The starting design is a 118-residue nanobody that sits against the strands and N-terminal loop of its target, a TusA family sulfurtransferase from Paracoccaceae.

Target sequence: MLYDHHLDVKGALCPIPVIKAKKVLAKMSNGQRLLVETSDPVAQLDIPHMCQQFGFTLLEVEEVGGGHTFLVQK

Starting design: QVQLVQSGGGLVQAGGSLRLSCAASVRVTDLFVVGWYRQAPGKQRELVADILKRGSTNYADSGKGRFTISRDNAKNTVYLQMNRLKPEDTAVYYCHALKLGEGIENAWGQGTQVTVSS

Modelled complex:
């Protein structure tokens, strides 16, 4: 699979998507990938900021149905 | 539904080259991630390389420096160029794609045998 973990946080608002994403990433092994599905417009700022702050790699982002889906590598 | 049709495998002597092709039923620029996996006899399937929607590429250590992933948007095809092949590259190679939409769609090609003789 092109991702190791999947987090669906569509419907959740700031700060919930970042809080849940951080929680999952904390438990992952280095090099593993997390696919994060969001609908909150703020996530397109918050998820990249989280990645920059904690040293995660934001591999890819796609707009899906008015939200954004992120591929993050620990 | 994304369909992936593979071609380009076969038998080659060590030191040779092969190019694997993976033709998609959708525009390849609509795929979130496209990658190549391989599975040798008695071993677990492993990621070889992938290319992301925006065009950046990632490579496993086993093929780094010898393998190149690319895409041709006009032909809706993703390629794996394999150079300086070794017997340990012998495996079935699988194309795999992730497409986002109403749900997450995972698609697999049918597999192609690559055999590298010494």
């Amino acid at each position: 699979m092109l991702y190791d973990h999947h987090l669906d946080v569509k419907g959740a608002l700031c700060p919930i998507p970042v809080i849940k994403a951080k929680k999952v990433l904390a438990k992952m092994s280095n090099g593993q990938r997390l696919l994060v599905e969001t609908s909150d417009p703020v996530a397109q700022l918050d998820i990249p900021h989280m990645c920059q702050q904690f040293g995660f790699t934001l591999l890819e982002v796609e707009e899906v149905g008015g939200g954004h889906t992120f591929l993050v590598q620990k | 539904q994304v369909q992936l049709v593979q071609s380009g495998g076969g038998l080659v002597q060590a030191g040779g080259s092969l190019r694997l092709s993976c033709a998609a039923s959708v525009r390849v620029t609509d795929l979130f991630v496209v990658g190549w996996y391989r599975q040798a006899p008695g071993k677990q399937r492993e990621l070889v390389a992938d290319i992301l929607k925006r065009g950046s590429t990632n490579y496993a250590d086993s093929g780094k420096g010898r393998f190149t992933i690319s895409r041709d948007n006009a032909k809706n095809t993703v390629y794996l160029q394999m150079n300086r092949l070794k017997p340990e590259d012998t495996a079935v190679y699988y194309c795999h794609a992730l497409k986002l939409g109403e749900g997450i769609e995972n698609a697999w090609g049918q597999g192609t045998q690559v055999t590298v003789s010494s």

Every structure and binding effect described here is computed, not measured. Residues are numbered sequentially along each chain, without an antibody numbering scheme.

In CDR1, binder F32 lies across target L35, E60, V61, E62 and L71. In CDR2, binder D50, K53 and R54 form salt bridges with target R33, E62 and E60, respectively. CDR3 contributes the nonpolar L98, L100 and I104, while framework Y37 hydrogen-bonds to the backbone of target M1 and L2. Each step makes substitutions in the best design so far, called the template.

## Step 1: positions 52 and 106

The substitutions are L to F at position 52, which rests on target L59 and E60, and N to V at position 106, which grazes target M1 and Y3. The predicted association is strongly favored over that of the starting design, and both are carried forward.

Binder F52 keeps the same partners, and V106 settles against target M1. A broader ring and a nonpolar replacement for an amide may both bury more hydrophobic surface, although their contributions cannot be separated.

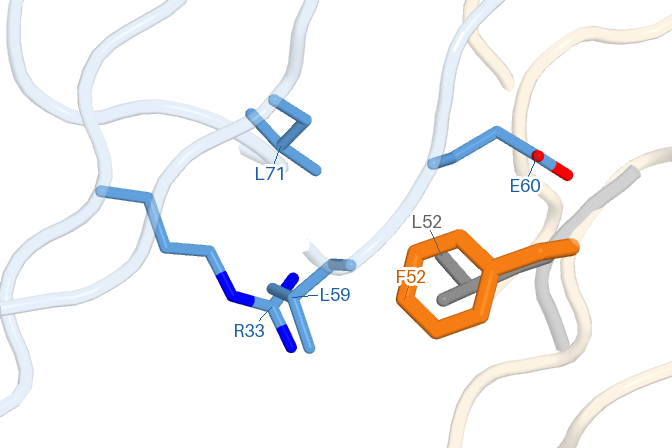
L to F at position 52 near target R33, L59, E60 and L71, with the old side chain gray, the new one orange and target residues blue. Each close-up shows one of several predicted models, with close polar atoms joined by dashes; the text goes by what most predictions agree on, which may be fewer bonds.

## Step 2: positions 56 and 58

This step changes S to T at position 56 and N to W at position 58, which lightly touch target L59 and R33, respectively. Versus the template, the variant is predicted to bind better, and it becomes the new template.

Binder T56 still only brushes target L59, while the tryptophan skims target R33 and Q73. The indole may cover the interface rim, but such light contacts do not clearly explain the gain.

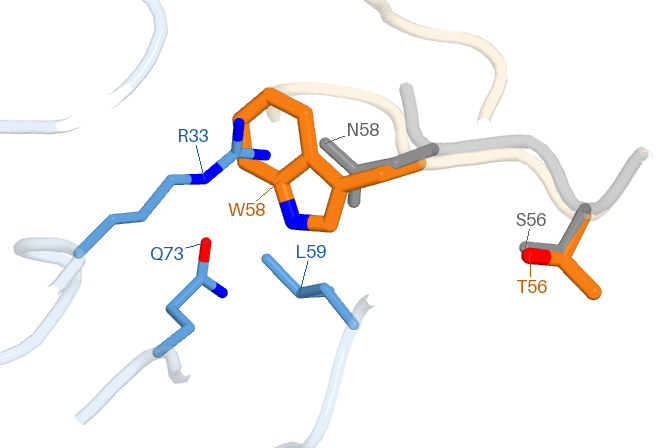
N to W at position 58 and S to T at position 56, with target R33, L59 and Q73.

## Step 3: positions 35 and 100

G to I at position 35 accompanies L to F at position 100. The glycine scarcely reaches target L2, whereas the leucine lies against target E62, V64 and T69. Put simply, the pair is expected to make the binder stick far less tightly, and it is dropped.

No reliable bound arrangement emerges. Both replacements add bulk, so crowding at either site is plausible.

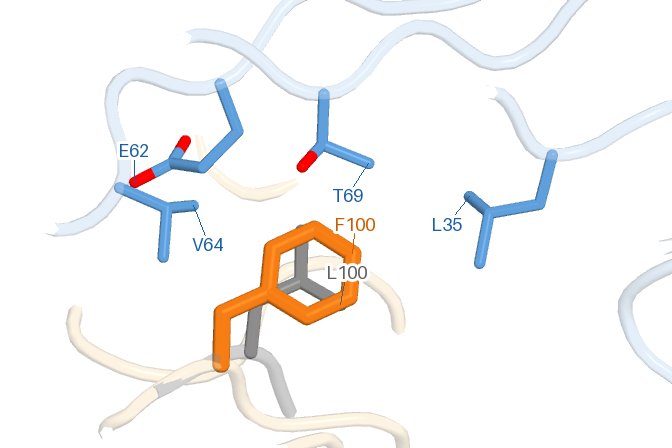
L to F at position 100, with target L35, E62, V64 and T69.

## Step 4: positions 35 and 100 again

The same glycine, near target L2, and leucine, on target E62, V64 and T69, now change from G to K at position 35 and L to I at position 100. The modelled association is strongly disfavored relative to the template, which stays.

Again the binder cannot be placed with confidence. Position 35 may lack room for a side chain, or position 100 may need the shape of leucine.

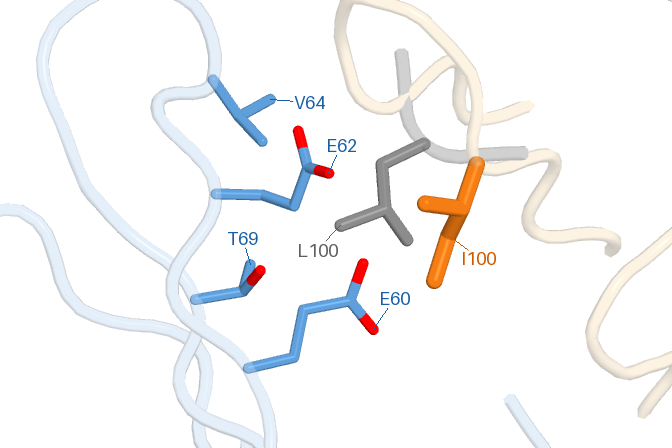
L to I at position 100, with target E60, E62, V64 and T69.

## Step 5: positions 29, 34 and 54

The substitutions are T to S at position 29, V to I at position 34 and R to K at position 54. Only the arginine has a steady partner, target E60, which it meets through packing, a salt bridge and a backbone hydrogen bond. Versus the template, this variant binds better in the prediction, and all three are kept.

Binder K54 retains the packing and hydrogen bond without the salt bridge, while S29 and I34 make no lasting contact. Binder L47 gains target M1 and R33, binder L98 gains target L35, and binder Y37 loses its hydrogen bonds to the target's N-terminus. A subtle reseating may therefore underlie the improvement.

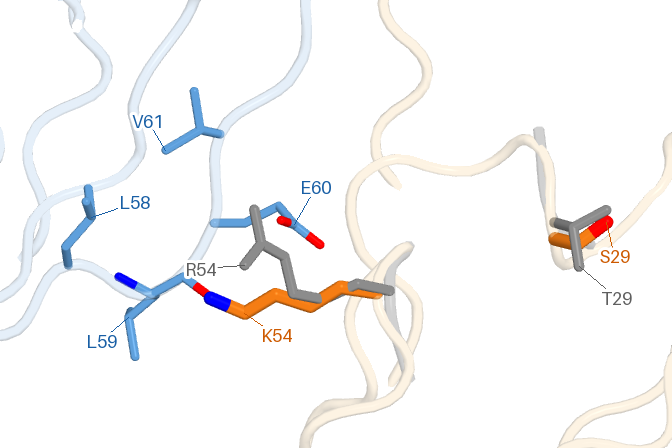
R to K at position 54 and T to S at position 29, with target L58, L59, E60 and V61.

## Step 6: positions 32, 50 and 98

This step combines F to W at position 32, D to S at position 50 and L to V at position 98. The phenylalanine spans the target's strands, the aspartate pairs with target R33, and the leucine touches target L2, Y3 and L35. The binder is predicted to stick far less tightly, so the template stands.

It adopts a different pose, with W32 against target Q44, V61 and H68. Enlarging the ring while removing a charge and shortening the leucine probably undoes the original fit.

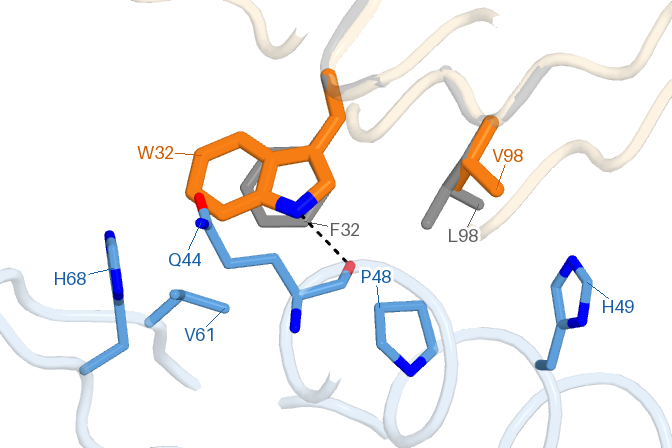
F to W at position 32 and L to V at position 98, with the old binder laid onto the new pose beside target Q44, P48, H49, V61 and H68.

## Step 7: positions 33 and 98

V to S at position 33, which grazes target L2, comes with L to I at position 98, which contacts target L2, Y3 and L35. The computed association is strongly disfavored, and neither is retained.

Binder I98 keeps target L2 and Y3 but misses L35, and the serine still grazes target L2. Branching nearer the backbone may limit the reach of isoleucine, and a hydroxyl may suit this nonpolar patch poorly.

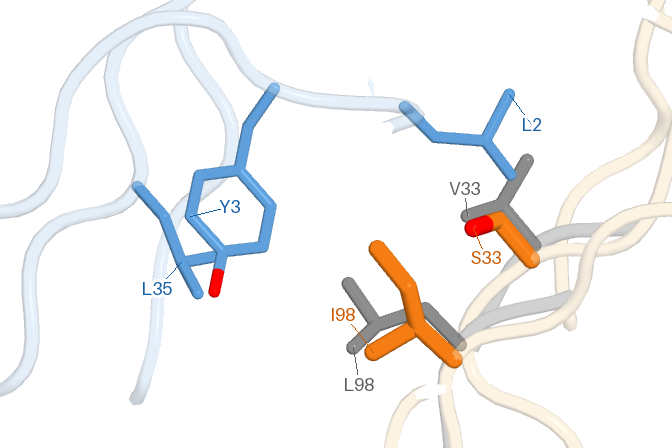
L to I at position 98 and V to S at position 33, with target L2, Y3 and L35.

## Step 8: positions 50 and 106

D to F at position 50 replaces the partner of target R33, and V to I at position 106 alters a residue now resting on target L2. Versus the template, the variant is predicted to bind much worse and is discarded.

The binder moves, placing F50 on target L45 and I106 on target H49 and Q52. Loss of the salt bridge is a plausible cause, since step 6 also removes it and changes pose, but neither step isolates it.

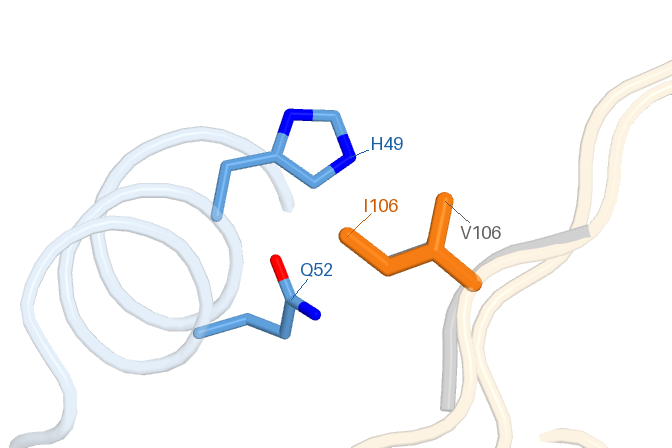
V to I at position 106, with the old binder laid onto the new pose beside target H49 and Q52.

## Step 9: positions 52 and 54

F to L at position 52 and K to R at position 54 restore two starting residues. Both outgoing residues touch target E60, and the ring also covers target L59. In short, the binder is expected to hold far less tightly, and the template is unchanged.

Binder L52 keeps only target L59. Binder R54 regains the salt bridge with target E60 and hydrogen-bonds to the backbone of target L59, but binder L47 and L98 lose contacts. The added polar bonds apparently do not offset the lost packing.

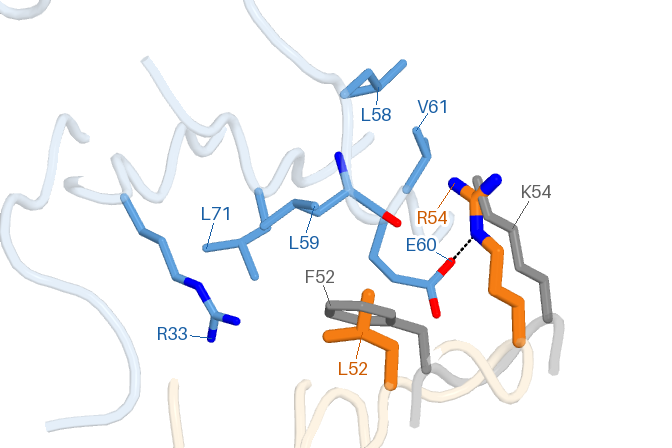
K to R at position 54 and F to L at position 52, with target R33, L58 to V61, and L71.

## Step 10: positions 32 and 100

F to L at position 32 and L to F at position 100 swap two side chains. The first covers target L35, E60 to E62 and L71, and the second target E62, V64 and T69. The predicted association is heavily disfavored, and the swap is set aside.

There is no dependable pose to inspect. The two sites share target E62, yet they seem to call for different shapes.

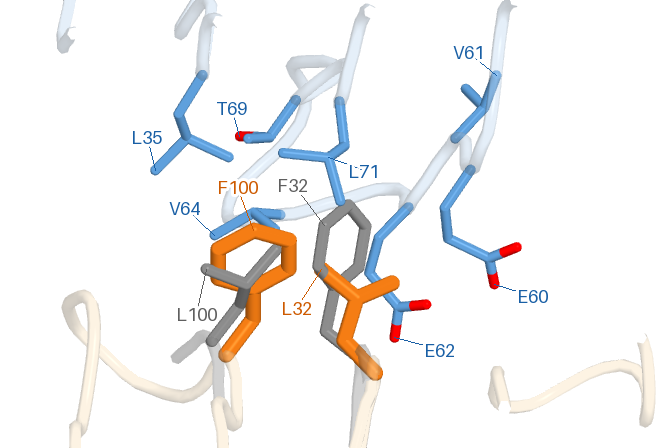
F to L at position 32 and L to F at position 100, with target L35, E60 to E62, V64, T69 and L71.

## Step 11: positions 32 and 58

F to L at position 32, on the same strand patch, now accompanies W to S at position 58, which skims target R33, L59 and Q73. Versus the template, modelled binding is much worse, and neither is kept.

Binder L32 reaches target E60, E62 and L71 but not L35 or V61, and the serine only brushes target R33. Both smaller side chains probably leave more target surface uncovered.

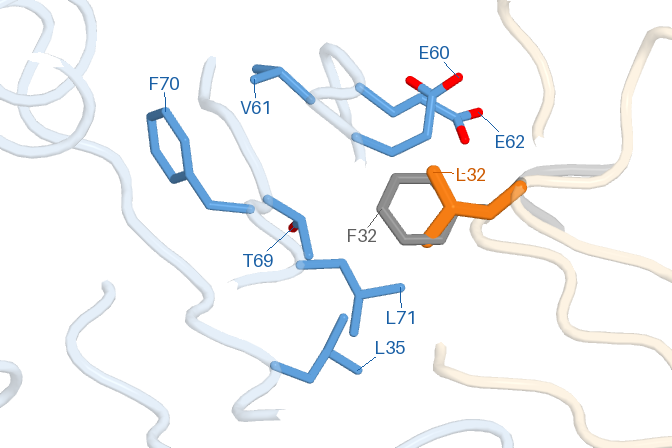
F to L at position 32, with target L35, E60 to E62, and T69 to L71.

## Step 12: positions 33 and 97

V to Y at position 33 and A to V at position 97 enlarge two residues that just reach target L2. Put simply, they are predicted to make the binder stick much less tightly, and both are dropped.

Binder Y33 presses on target L2, while the new valine has no steady partner. The pose shifts, and binder F32 leaves target L35, V61 and L71. The added bulk may lever that ring off its seat.

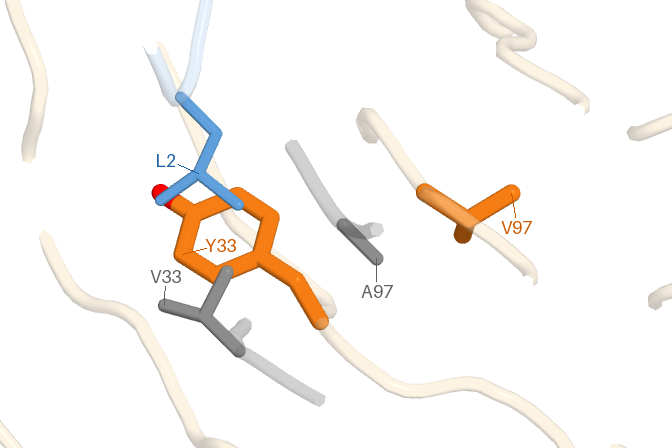
V to Y at position 33 and A to V at position 97, with target L2.

## Step 13: positions 32, 52 and 53

The substitutions are F to K at position 32, F to Y at position 52 and K to R at position 53. Together the rings cover target L35, L59 to E62 and L71, while the lysine bonds to target E60 and E62. The computed association is strongly disfavored relative to the template, which remains.

No trustworthy placement is found. Burying a charge beside the target's leucines is probably costly, though the other two changes may contribute.

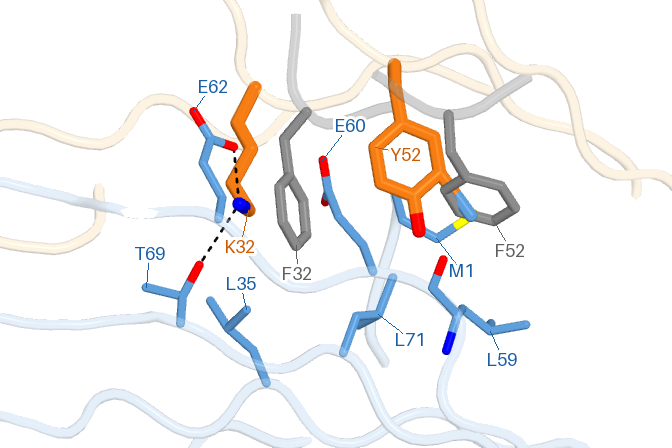
F to K at position 32 and F to Y at position 52, with target M1, L35, L59, E60, E62, T69 and L71.

## Step 14: positions 52 and 54 again

F to L at position 52, on target L59 and E60, is paired with K to I at position 54, on target E60. Versus the template, the variant is expected to bind far worse and is not adopted.

The leucine keeps both partners, but the isoleucine retains only the backbone hydrogen bond, and binder F32 and L47 lose contacts. As in step 9, the missing ring is a likely contributor, although position 54 changes both times.

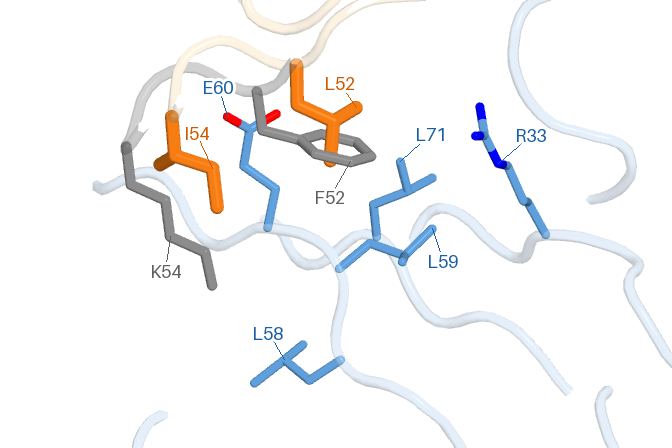
F to L at position 52 and K to I at position 54, with target R33, L58, L59, E60 and L71.

## Step 15: positions 58 and 106

W to T at position 58, lightly touching target R33, L59 and Q73, joins V to H at position 106, against target L2. The binder is predicted to stick far less tightly, leaving the template in place.

Binder T58 hydrogen-bonds to target R33, and binder H106 to target Y3. The histidine lies on target M1 and Y3 instead of L2, and binder L47 and L98 lose contacts. The new bonds, which compete with water, may be worth less than the nonpolar packing they replace.

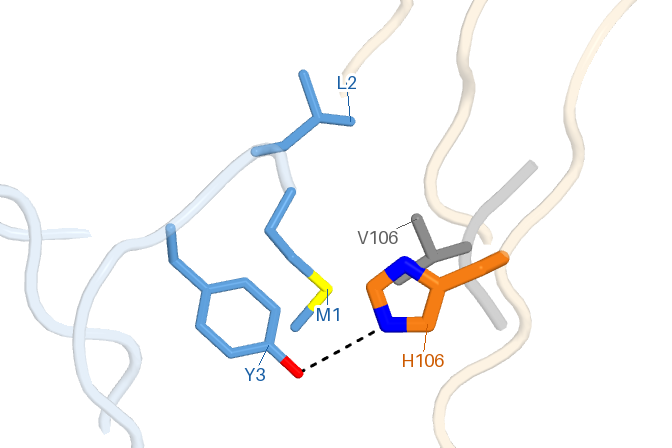
V to H at position 106, with target M1, L2 and Y3.

## Step 16: positions 98 and 100

L to A at position 98 changes the contact with target L2, Y3 and L35, and L to P at position 100 that with target E62, V64 and T69. The modelled association is strongly disfavored, and both are discarded.

The bound pose is uncertain. Both substitutions remove nonpolar surface, and proline may also distort CDR3.

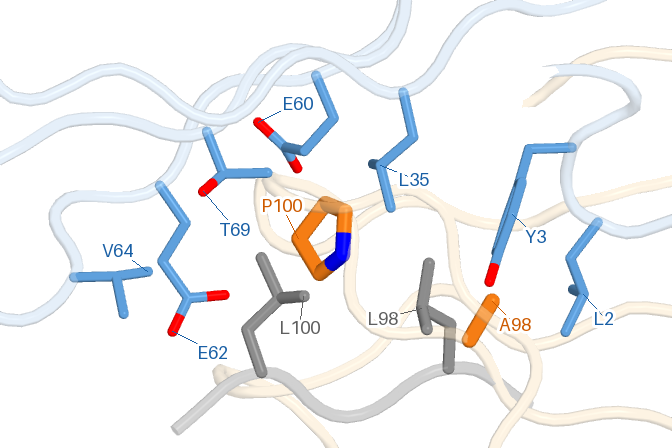
L to P at position 100 and L to A at position 98, laid onto the earlier design's pose beside target L2, Y3, L35, E60, E62, V64 and T69.

## Step 17: positions 53 and 97

K to R at position 53 accompanies A to I at position 97. The lysine has a salt bridge to target E62 and a backbone hydrogen bond to target E60, and the alanine grazes target L2. Versus the template, predicted binding is much worse, and neither is kept.

Both new residues preserve those contacts, which leaves the loss unexplained locally. Elsewhere, binder L47 and V106 lose their packing as Y37 regains the target's N-terminus, suggesting an indirect disturbance.

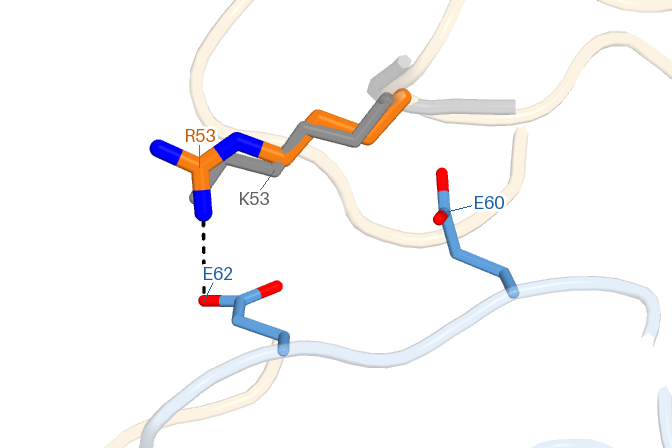
K to R at position 53, with target E60 and E62.

## The resulting design

The best design is the template from step 5, predicted to bind far better than the start, with a confidently modelled interface. Its new residues are S29, I34, F52, K54, T56, W58 and V106.

Final sequence: QVQLVQSGGGLVQAGGSLRLSCAASVRVSDLFVIGWYRQAPGKQRELVADIFKKGTTWYADSGKGRFTISRDNAKNTVYLQMNRLKPEDTAVYYCHALKLGEGIEVAWGQGTQVTVSS

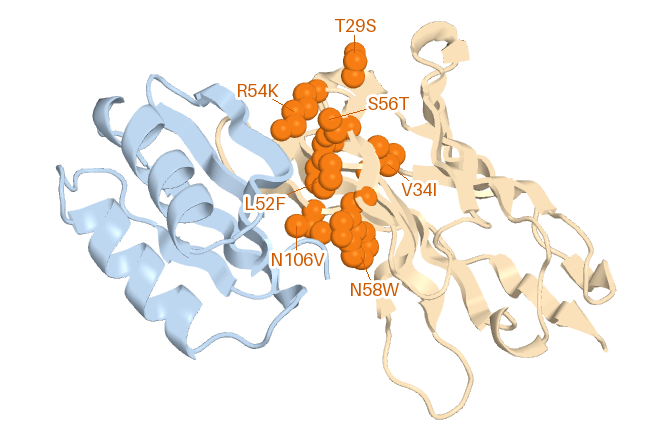
The final complex, with the target pale blue, the binder pale orange and the side chains that differ from the start as orange spheres.

Because substitutions always come in groups, preferences at single positions are inferences. On the target's strands, the predictions favor phenylalanine at binder positions 32 and 52, leucine at 100, and the unvaried I104. Around the target's N-terminal loop they favor aliphatic side chains, as in binder L47, L98 and V106. Tryptophan appears to suit the rim at position 58. The favored polar contacts pair binder D50 with target R33 and binder K53 with target E62, while the backbones of binder K53 and K54 bond to target E60.

The predictions disfavor added bulk at binder positions 33, 35 and 97, loss of the acid at 50, and reshaping of the side chains at 32, 52, 98 and 100. Above all, they favor closely fitted nonpolar contact over extra hydrogen bonds or salt bridges gained at its expense.